# Designing a minibinder for a GCN5-related N-acetyltransferase

The target is a GCN5-related N-acetyltransferase from the Terrabacteria group.

Target sequence: MLIQQDEITIRLMQDEMHDYKLMAKWLTDEQVLKFYEGRDNLFDLERIIETYKPAIEGNDPVVPCLFYYQNISIGYLQYCALNDLSQTDRQLYYLEQTDYVYGIDLFIGETDYWNKGIGTKILSAIITYLFEHLQAHKIVIDPHLGNPRAIRCYEKCGFVKLKLLPAHELHEGKYSDCWLMAIDRKNPLHP

Starting binder: QSPMQLHAILARSEIYRALEEAQAEGTPEAYERARARVREVLREFARRFGRDGLDFLKRQVIINGKETGSFDPALLRDFLAD

In silico complex, binder last:
Amino acid sequence: MLIQQDEITIRLMQDEMHDYKLMAKWLTDEQVLKFYEGRDNLFDLERIIETYKPAIEGNDPVVPCLFYYQNISIGYLQYCALNDLSQTDRQLYYLEQTDYVYGIDLFIGETDYWNKGIGTKILSAIITYLFEHLQAHKIVIDPHLGNPRAIRCYEKCGFVKLKLLPAHELHEGKYSDCWLMAIDRKNPLHP
Amino acid sequence: QSPMQLHAILARSEIYRALEEAQAEGTPEAYERARARVREVLREFARRFGRDGLDFLKRQVIINGKETGSFDPALLRDFLAD
């Protein structure tokens, strides 16, 4: 259990069939895939296990998590420490040498829970966890321009646009630009 | 996009670190070690995320390397050749 707060629960994904089946349900849903992996990129159960089991076992720097709203499993988030970035990437991301930086990503897999402010609540909770428990100085995310709902959600949580990253994402066979967005520990905007 | 997106950041950064180390040392042997390291990173990424993932990673390396001005694009393309 990473977080238990109000209506929100966030926990580590486990090497259990239940968790894999949730991911398979979401990552074969065309509405979810439109904004995440792409509708041309289905994740059946076998592919889910191959993709996520190394990370669950600690053999991968990415930490996969499931999140709940009112005790219903509704989505996925992940975070990753970016502490060993090259000088080139530190320059790209405007990072100081001493910054402890995390990347994050999330989606709500249960589409009935979209557009209800839940994404903002989940994101605020994980931001607080990264800053307070994992000593993050900065959190970065790079949503593509075709997903304005996600961008607005990040802005509501205090992320700011830093720069445009040209052709930074491949989605359904097409490259698109992304916003590099970040939030700094110095003045987080939520509890 | 996840986990491929975050893994692409890490893999790209490992490629850049190998090149940065070779440039700092400046010997032919350092560049050969960097080539071997880059090939290993590319092979592992392709194994995990397929040909489309590998193409995505290679584009990220070229585009971001150009954006920062850190490397000669011809050098990057040479190191990314299969």

All structures and binding effects here are computed estimates that only experiments could confirm.

## Leu6 to Arg, Phe71 to Leu

Q: Do the binder mutations Leu6 to Arg and Phe71 to Leu bring stronger predicted binding than the reference, the best design so far?

A: No, predicted binding weakens, so the starting design remains the reference. In the binder's first helix, Leu6 rests on target Val62, Gln78 and Gly103. Arg trades this packing for salt bridges to target Asp105 and Asp142, perhaps a poor exchange because burying a charge is costly. Leu71 keeps the loop's contact with target Thr88.

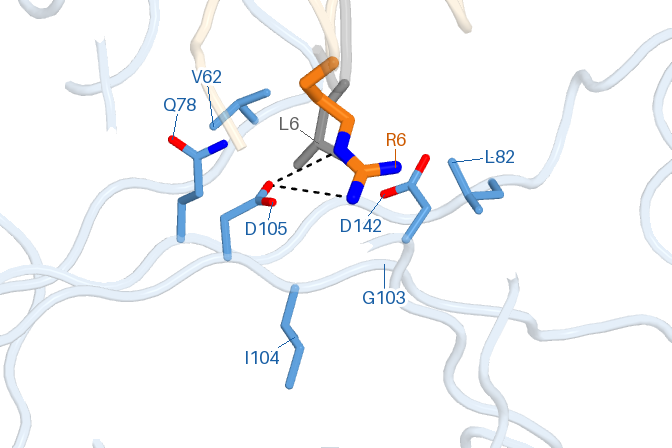
Leu6 to Arg near target Val62, Gln78, Asp105 and Asp142, with the old side chain gray, the new one orange and target residues blue. Throughout, dashed lines are the polar contacts of just the one model drawn; some don't hold up in repeat predictions, and the text doesn't count them.

## Pro3 to Trp, Tyr16 to Leu

Q: Evaluate Pro3 to Trp with Tyr16 to Leu: better predicted binder, worse, or equivalent?

A: Equivalent in the prediction, and the reference stays. Binder Pro3 touches target Tyr52, while the larger Trp also reaches Thr51, Asp60 and Val62. Further along the first helix, Leu16 keeps Tyr's contact with target Thr88 but loses Asp89. Gain and loss may cancel.

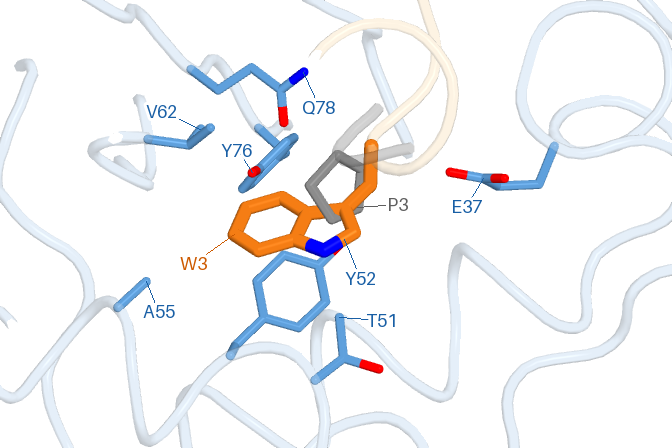
Pro3 to Trp beside target Glu37, Thr51, Tyr52 and Val62.

## Gln5 to Arg, Leu10 to Gln, Glu20 to Tyr

Q: Would Gln5 to Arg, Leu10 to Gln and Glu20 to Tyr tighten or loosen the modelled grip?

A: Loosen it greatly, so the candidate is dropped. Binder Arg5 gains salt bridges to target Asp142 and Glu169, but polar Gln10 keeps only target Pro61, losing Leu's packing on Cys80 and Leu82. Binder Glu20 hydrogen-bonds to the backbone of target Gln87 and Thr88, which Tyr does not. These first-helix losses plausibly outweigh the new charge pairing.

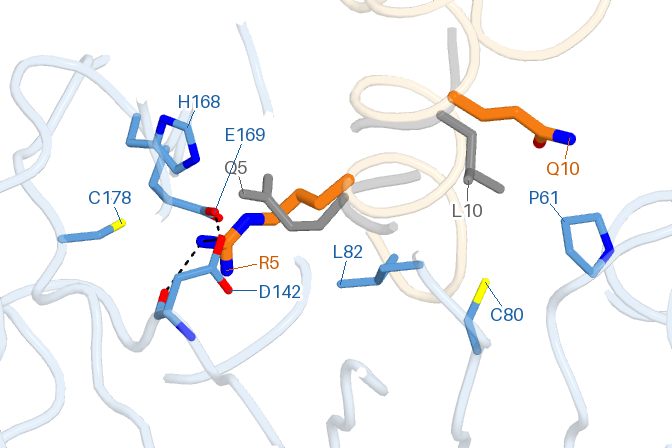
Gln5 to Arg and Leu10 to Gln with target Pro61, Cys80, Leu82, Asp142 and Glu169.

## Pro3 to Val, Glu20 to Thr, Asn64 to Phe

Q: Do Pro3 to Val, Glu20 to Thr and Asn64 to Phe strengthen predicted binding?

A: No, predicted binding stays about the same, as does the reference. Short Thr20 makes no lasting target contact. However, binder Val3 adds packing on target Thr51 and Val62, and Phe64, in the third helix, extends from target Leu92 to Leu165 and His168. The added nonpolar contact may offset losing Glu20.

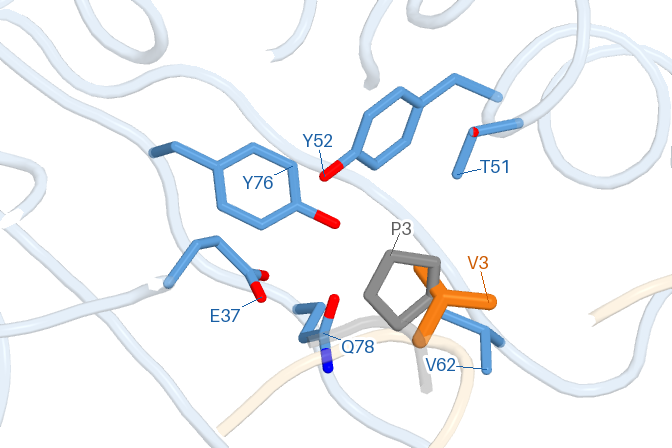
Pro3 to Val beside target Thr51, Tyr52 and Val62.

## Glu20 to Ala, Arg48 to Glu, Phe56 to Trp

Q: Judge the candidate with Glu20 to Ala, Arg48 to Glu and Phe56 to Trp: does predicted binding drop?

A: Yes, it drops sharply in the model, and the reference stands. Binder Ala20 cannot replace Glu's hydrogen bonds. In the second helix, Arg48 forms a salt bridge with target Asp60, whereas Glu puts like charges together. Trp56 keeps Phe's contacts with target His168, Glu169 and Leu170 and adds Tyr175, apparently too little compensation.

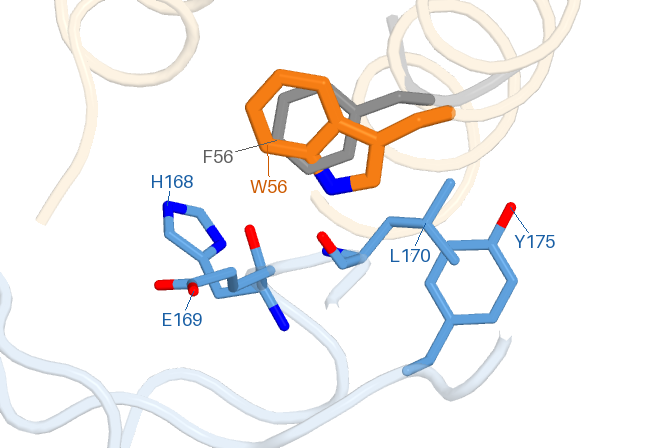
Phe56 to Trp against target His168, Glu169, Leu170 and Tyr175.

## Leu6 to Phe, Glu20 to Phe

Q: Do Leu6 to Phe and Glu20 to Phe give stronger computed binding than the reference?

A: No, computed binding weakens, and neither mutation is kept. Binder Phe6 retains Leu's contacts and adds target Cys80 and Ile104. Phe20 leans on target Gln87 but cannot hydrogen-bond through its side chain, making it the likelier liability.

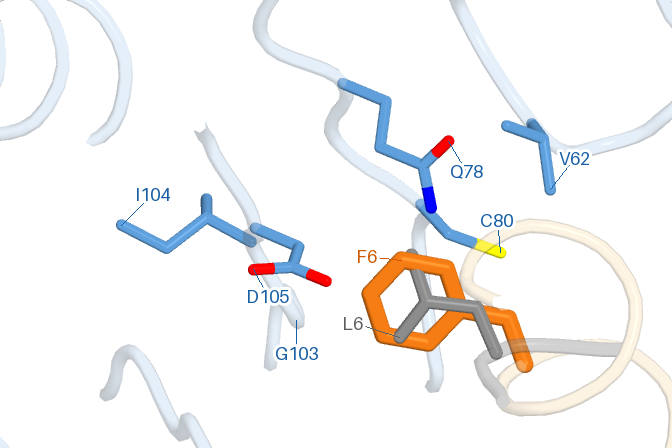
Leu6 to Phe among target Val62, Gln78, Cys80, Gly103 and Ile104.

## Ser13 to Thr, Asn64 to Tyr

Q: Evaluate Ser13 to Thr with Asn64 to Tyr: better predicted binder, worse, or equivalent?

A: Equivalent, by prediction, so nothing carries forward. In the binder's first helix, Thr13 preserves Ser's hydroxyl and its hydrogen bonds to target Ser86 and Asp89. Tyr64 adds hydrogen bonds to target His168 and the Pro166 backbone, but binder Gln60 and Glu67 lose some packing, possibly cancelling the gain.

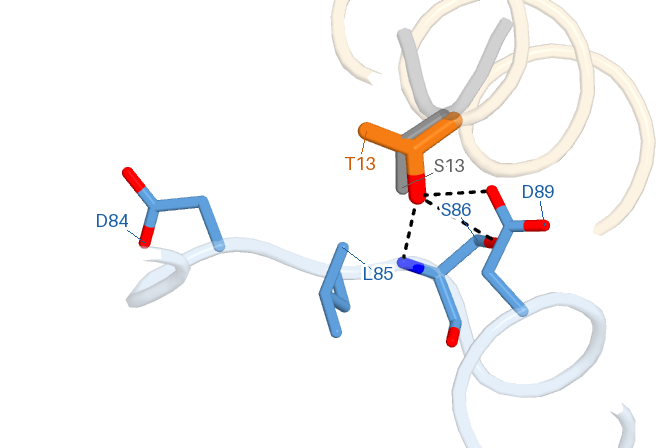
Ser13 to Thr beside target Leu85, Ser86 and Asp89.

## Leu6 to Tyr, Asp82 to Gln

Q: Would Leu6 to Tyr and Asp82 to Gln tighten or loosen the modelled grip?

A: Neither, likely, and the reference remains. Binder Tyr6 gains target Cys80 and hydrogen-bonds to the Ile104 backbone, but loses Val62. Binder Leu10 also loses target Cys80 and Leu82, so the ring seems mainly to redistribute packing. The binder's last residue has no stable target contact as Asp or Gln.

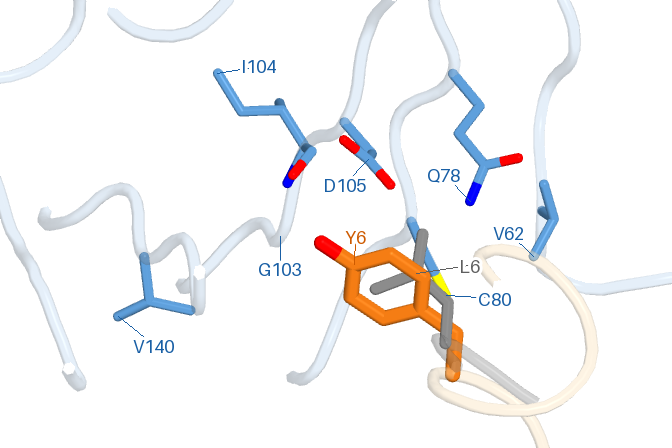
Leu6 to Tyr among target Val62, Gln78, Cys80, Gly103 and Ile104.

## Arg17 to Glu, Glu20 to Met

Q: Do Arg17 to Glu and Glu20 to Met strengthen predicted binding?

A: No, predicted binding gets much weaker, and the candidate is set aside. Its placement is too uncertain to assign contacts. In the reference, binder Arg17 hydrogen-bonds to the backbone of target Asp84. Glu could repel that acid, while Met20 lacks the carboxylate that engages target Gln87 and Thr88.

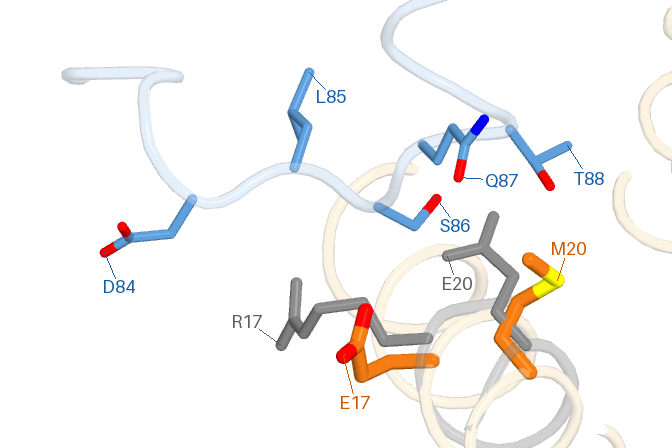
Arg17 to Glu and Glu20 to Met along target Asp84 through Thr88.

## Ser2 to Asn, Phe56 to Leu

Q: Judge the candidate with Ser2 to Asn and Phe56 to Leu: does predicted binding drop?

A: No, it climbs in the model, and this candidate becomes the reference. In the binder's opening loop, Ser2 only grazes the target, whereas the longer Asn settles against target Glu37. In the third helix, Leu56 keeps target His168 and Glu169 and exchanges Leu170 for Tyr175. Either change could improve the fit.

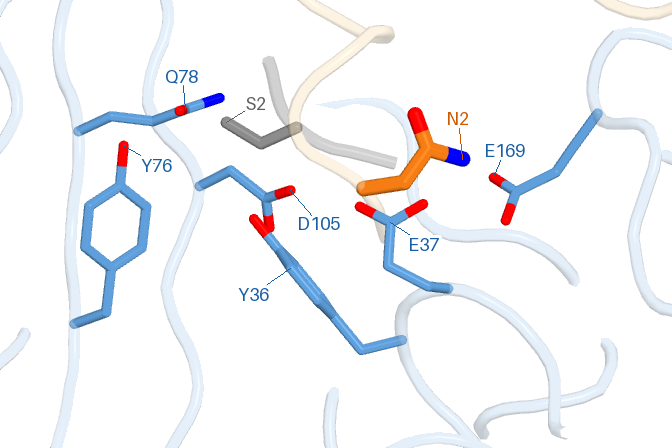
Ser2 to Asn near target Tyr36, Glu37, Gln78 and Asp105.

## Gln5 to His, Leu6 to Phe, Arg59 to Gln

Q: Do Gln5 to His, Leu6 to Phe and Arg59 to Gln bring stronger computed binding than the new reference?

A: No, computed binding matches the reference, which stays. Binder His5 hydrogen-bonds to target Asp142, which Gln5 only brushes in this reference. Phe6 adds target Ile104 and Asp105, while binder Ile9 and Leu10 lose packing. In the third helix, Gln59 swaps Arg's packing on target Ala167 for a hydrogen bond to its backbone. These look like even trades.

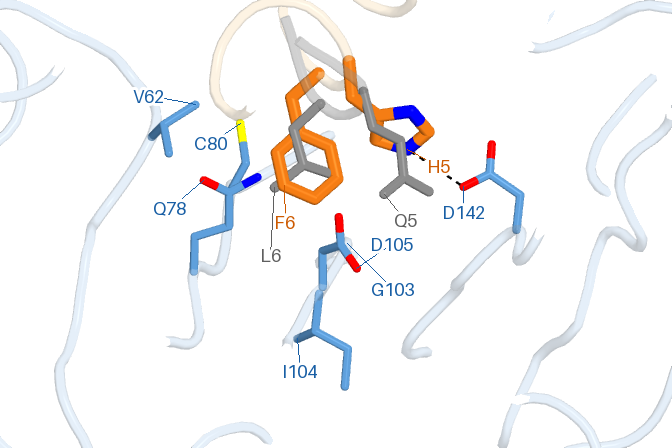
Gln5 to His and Leu6 to Phe with target Val62, Cys80, Ile104, Asp105 and Asp142.

## Pro3 to Ala, Tyr16 to Trp, Arg59 to Lys

Q: Evaluate Pro3 to Ala, Tyr16 to Trp and Arg59 to Lys: better predicted binder, worse, or equivalent?

A: A worse predicted binder, so the reference holds. Binder Ala3 replaces Pro's packing on target Glu37 with a backbone hydrogen bond, while Trp16 and Lys59 keep their predecessors' partners. Binder Leu56 and Ile63 lose target His168, but the contacts do not clearly explain the decline.

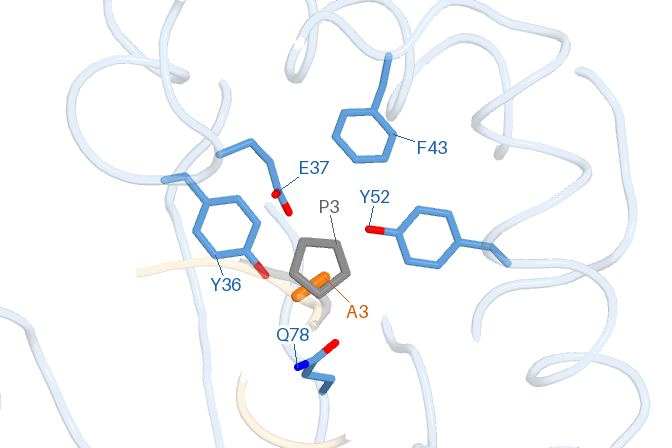
Pro3 to Ala near target Tyr36, Glu37, Phe43 and Tyr52.

## Gln1 to Gly, Glu67 to Leu

Q: Would Gln1 to Gly and Glu67 to Leu tighten or loosen the modelled grip?

A: Probably neither, and both are left behind. Binder Gly1 gives up Gln's packing on target Tyr36 and Asp105, but its backbone hydrogen-bonds to Glu37, Tyr52 and Asp105. In the third helix, Leu67 keeps target Leu92 and loses the salt bridge to Lys163, which may therefore be dispensable.

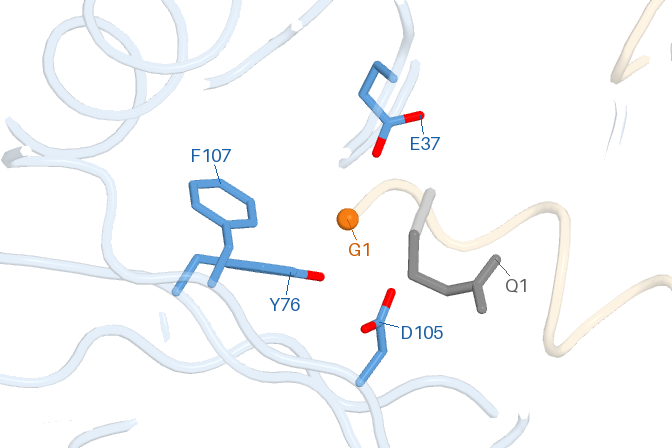
Gln1 to Gly near target Glu37, Tyr76 and Asp105, with the old binder laid onto the new pose.

## Leu6 to Phe, Arg59 to Gln

Q: Do Leu6 to Phe and Arg59 to Gln strengthen predicted binding?

A: No, predicted binding is about level, leaving the reference in place. Binder Phe6 adds target Ile104 as Ile9 and Leu10 again lose packing. Gln59 keeps target Tyr175 but not Ala167. This pair fares similarly with His5, suggesting that His5 contributes little.

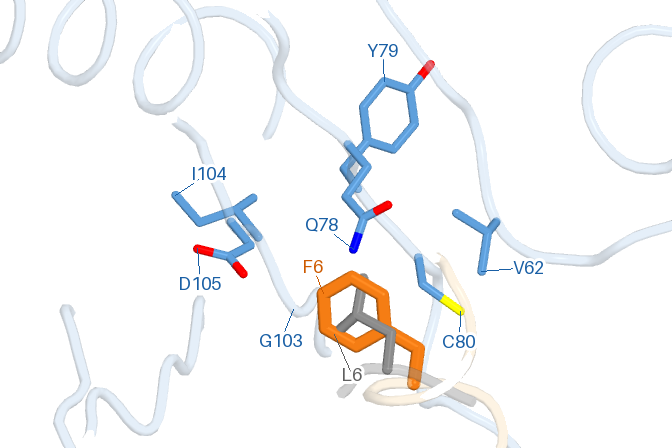
Leu6 to Phe among target Val62, Gln78, Cys80, Gly103 and Ile104.

## Asn2 to Thr, Asn64 to His

Q: Judge the candidate with Asn2 to Thr and Asn64 to His: does predicted binding drop?

A: No, it holds steady in the model, and the reference is unchanged. Binder Thr2 keeps target Glu37 and adds Phe43. His64 preserves Asn's contacts with target Leu92 and His168 and reaches Leu165. Binder Leu56 and Ile63 lose target His168, perhaps balancing these gains.

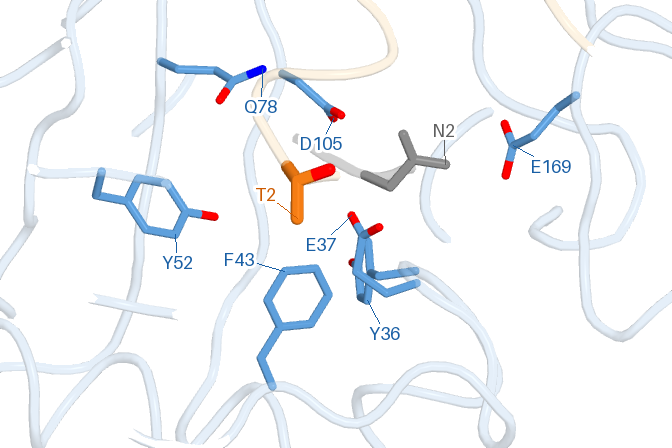
Asn2 to Thr near target Glu37, Phe43 and Gln78.

## Ser13 to Asp, Arg17 to Phe, Arg59 to Phe

Q: Do Ser13 to Asp, Arg17 to Phe and Arg59 to Phe give stronger computed binding than the reference?

A: No, computed binding weakens greatly, and the candidate is discarded. No reliable bound arrangement emerges, so explanations are tentative. Binder Asp13 would put negative charge where Ser hydrogen-bonds to target Asp89. Phe17 cannot supply Arg's hydrogen bond to target Asp84, and the effect of Phe59 is unclear.

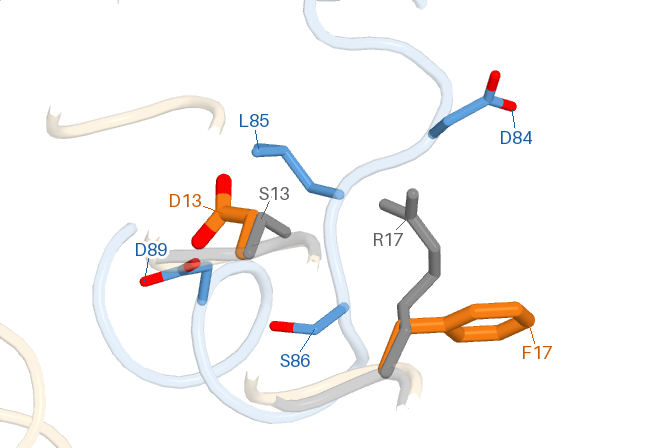
Ser13 to Asp and Arg17 to Phe near target Asp84, Ser86 and Asp89, with the candidate laid onto the earlier design's pose.

## Leu6 to Phe, Asn64 to His, Thr68 to Val

Q: Evaluate Leu6 to Phe, Asn64 to His and Thr68 to Val: better predicted binder, worse, or equivalent?

A: A better predicted binder, and all three mutations carry forward. Binder Phe6 adds target Ile104, and His64 adds target Leu165. Late in the third helix, Val68 keeps Thr's packing on target Thr88, Gln91 and Leu92, though a backbone hydrogen bond to Gln91 disappears. Replacing a hydroxyl with a methyl may suit the surface around target Leu92. Phe6 and His64 each appear in earlier level candidates, but Val68 is never tested alone, so credit belongs to the combination.

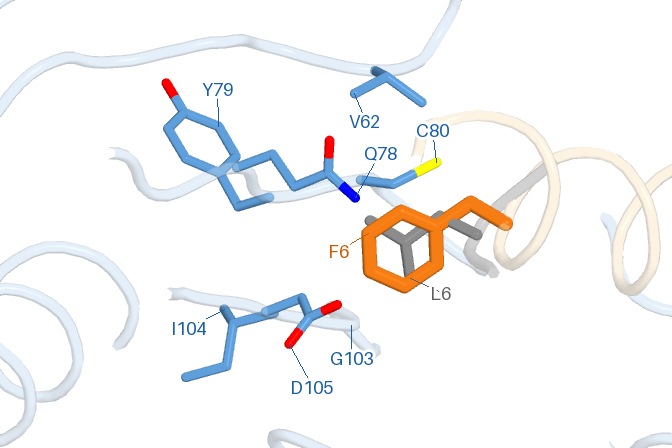
Leu6 to Phe against target Val62, Gln78, Cys80, Gly103 and Ile104.

## What this target wants from a binder

That last candidate is the best overall, with a confidently modelled interface and better predicted binding than the start. It carries Ser2 to Asn, Leu6 to Phe, Phe56 to Leu, Asn64 to His and Thr68 to Val.

Final binder: QNPMQFHAILARSEIYRALEEAQAEGTPEAYERARARVREVLREFARRFGRDGLDLLKRQVIIHGKEVGSFDPALLRDFLAD

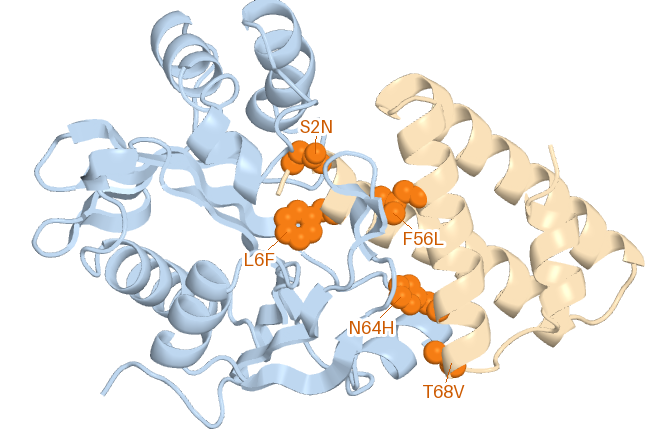
The final complex, with the target pale blue, the binder pale orange and side chains that differ from the start as orange spheres.

The predictions favor a first helix with a nonpolar patch followed by a polar one. Binder position 6 suits Leu or an aromatic ring against the target strands around Gln78 and Gly103, with Leu10 alongside. Toward target Asp84 through Asp89, they favor a small hydroxyl side chain at binder position 13, Arg at 17 and Glu at 20. Every candidate replacing Glu20 is predicted to bind worse, except the one with Thr20, Val3 and Phe64.

Elsewhere, the favored design pairs binder Arg48 with target Asp60, sets Leu56 against target Glu169 and Tyr175, and places His64 and Val68 around target Leu92. Asn2 meets target Glu37, although the binder's first few positions appear fairly tolerant.

Since mutations are always tested together, the cautions are inferences. The predictions argue against Arg at binder position 6, a polar residue at 10, and acids at 13, 17 or 48, where they would face target aspartates.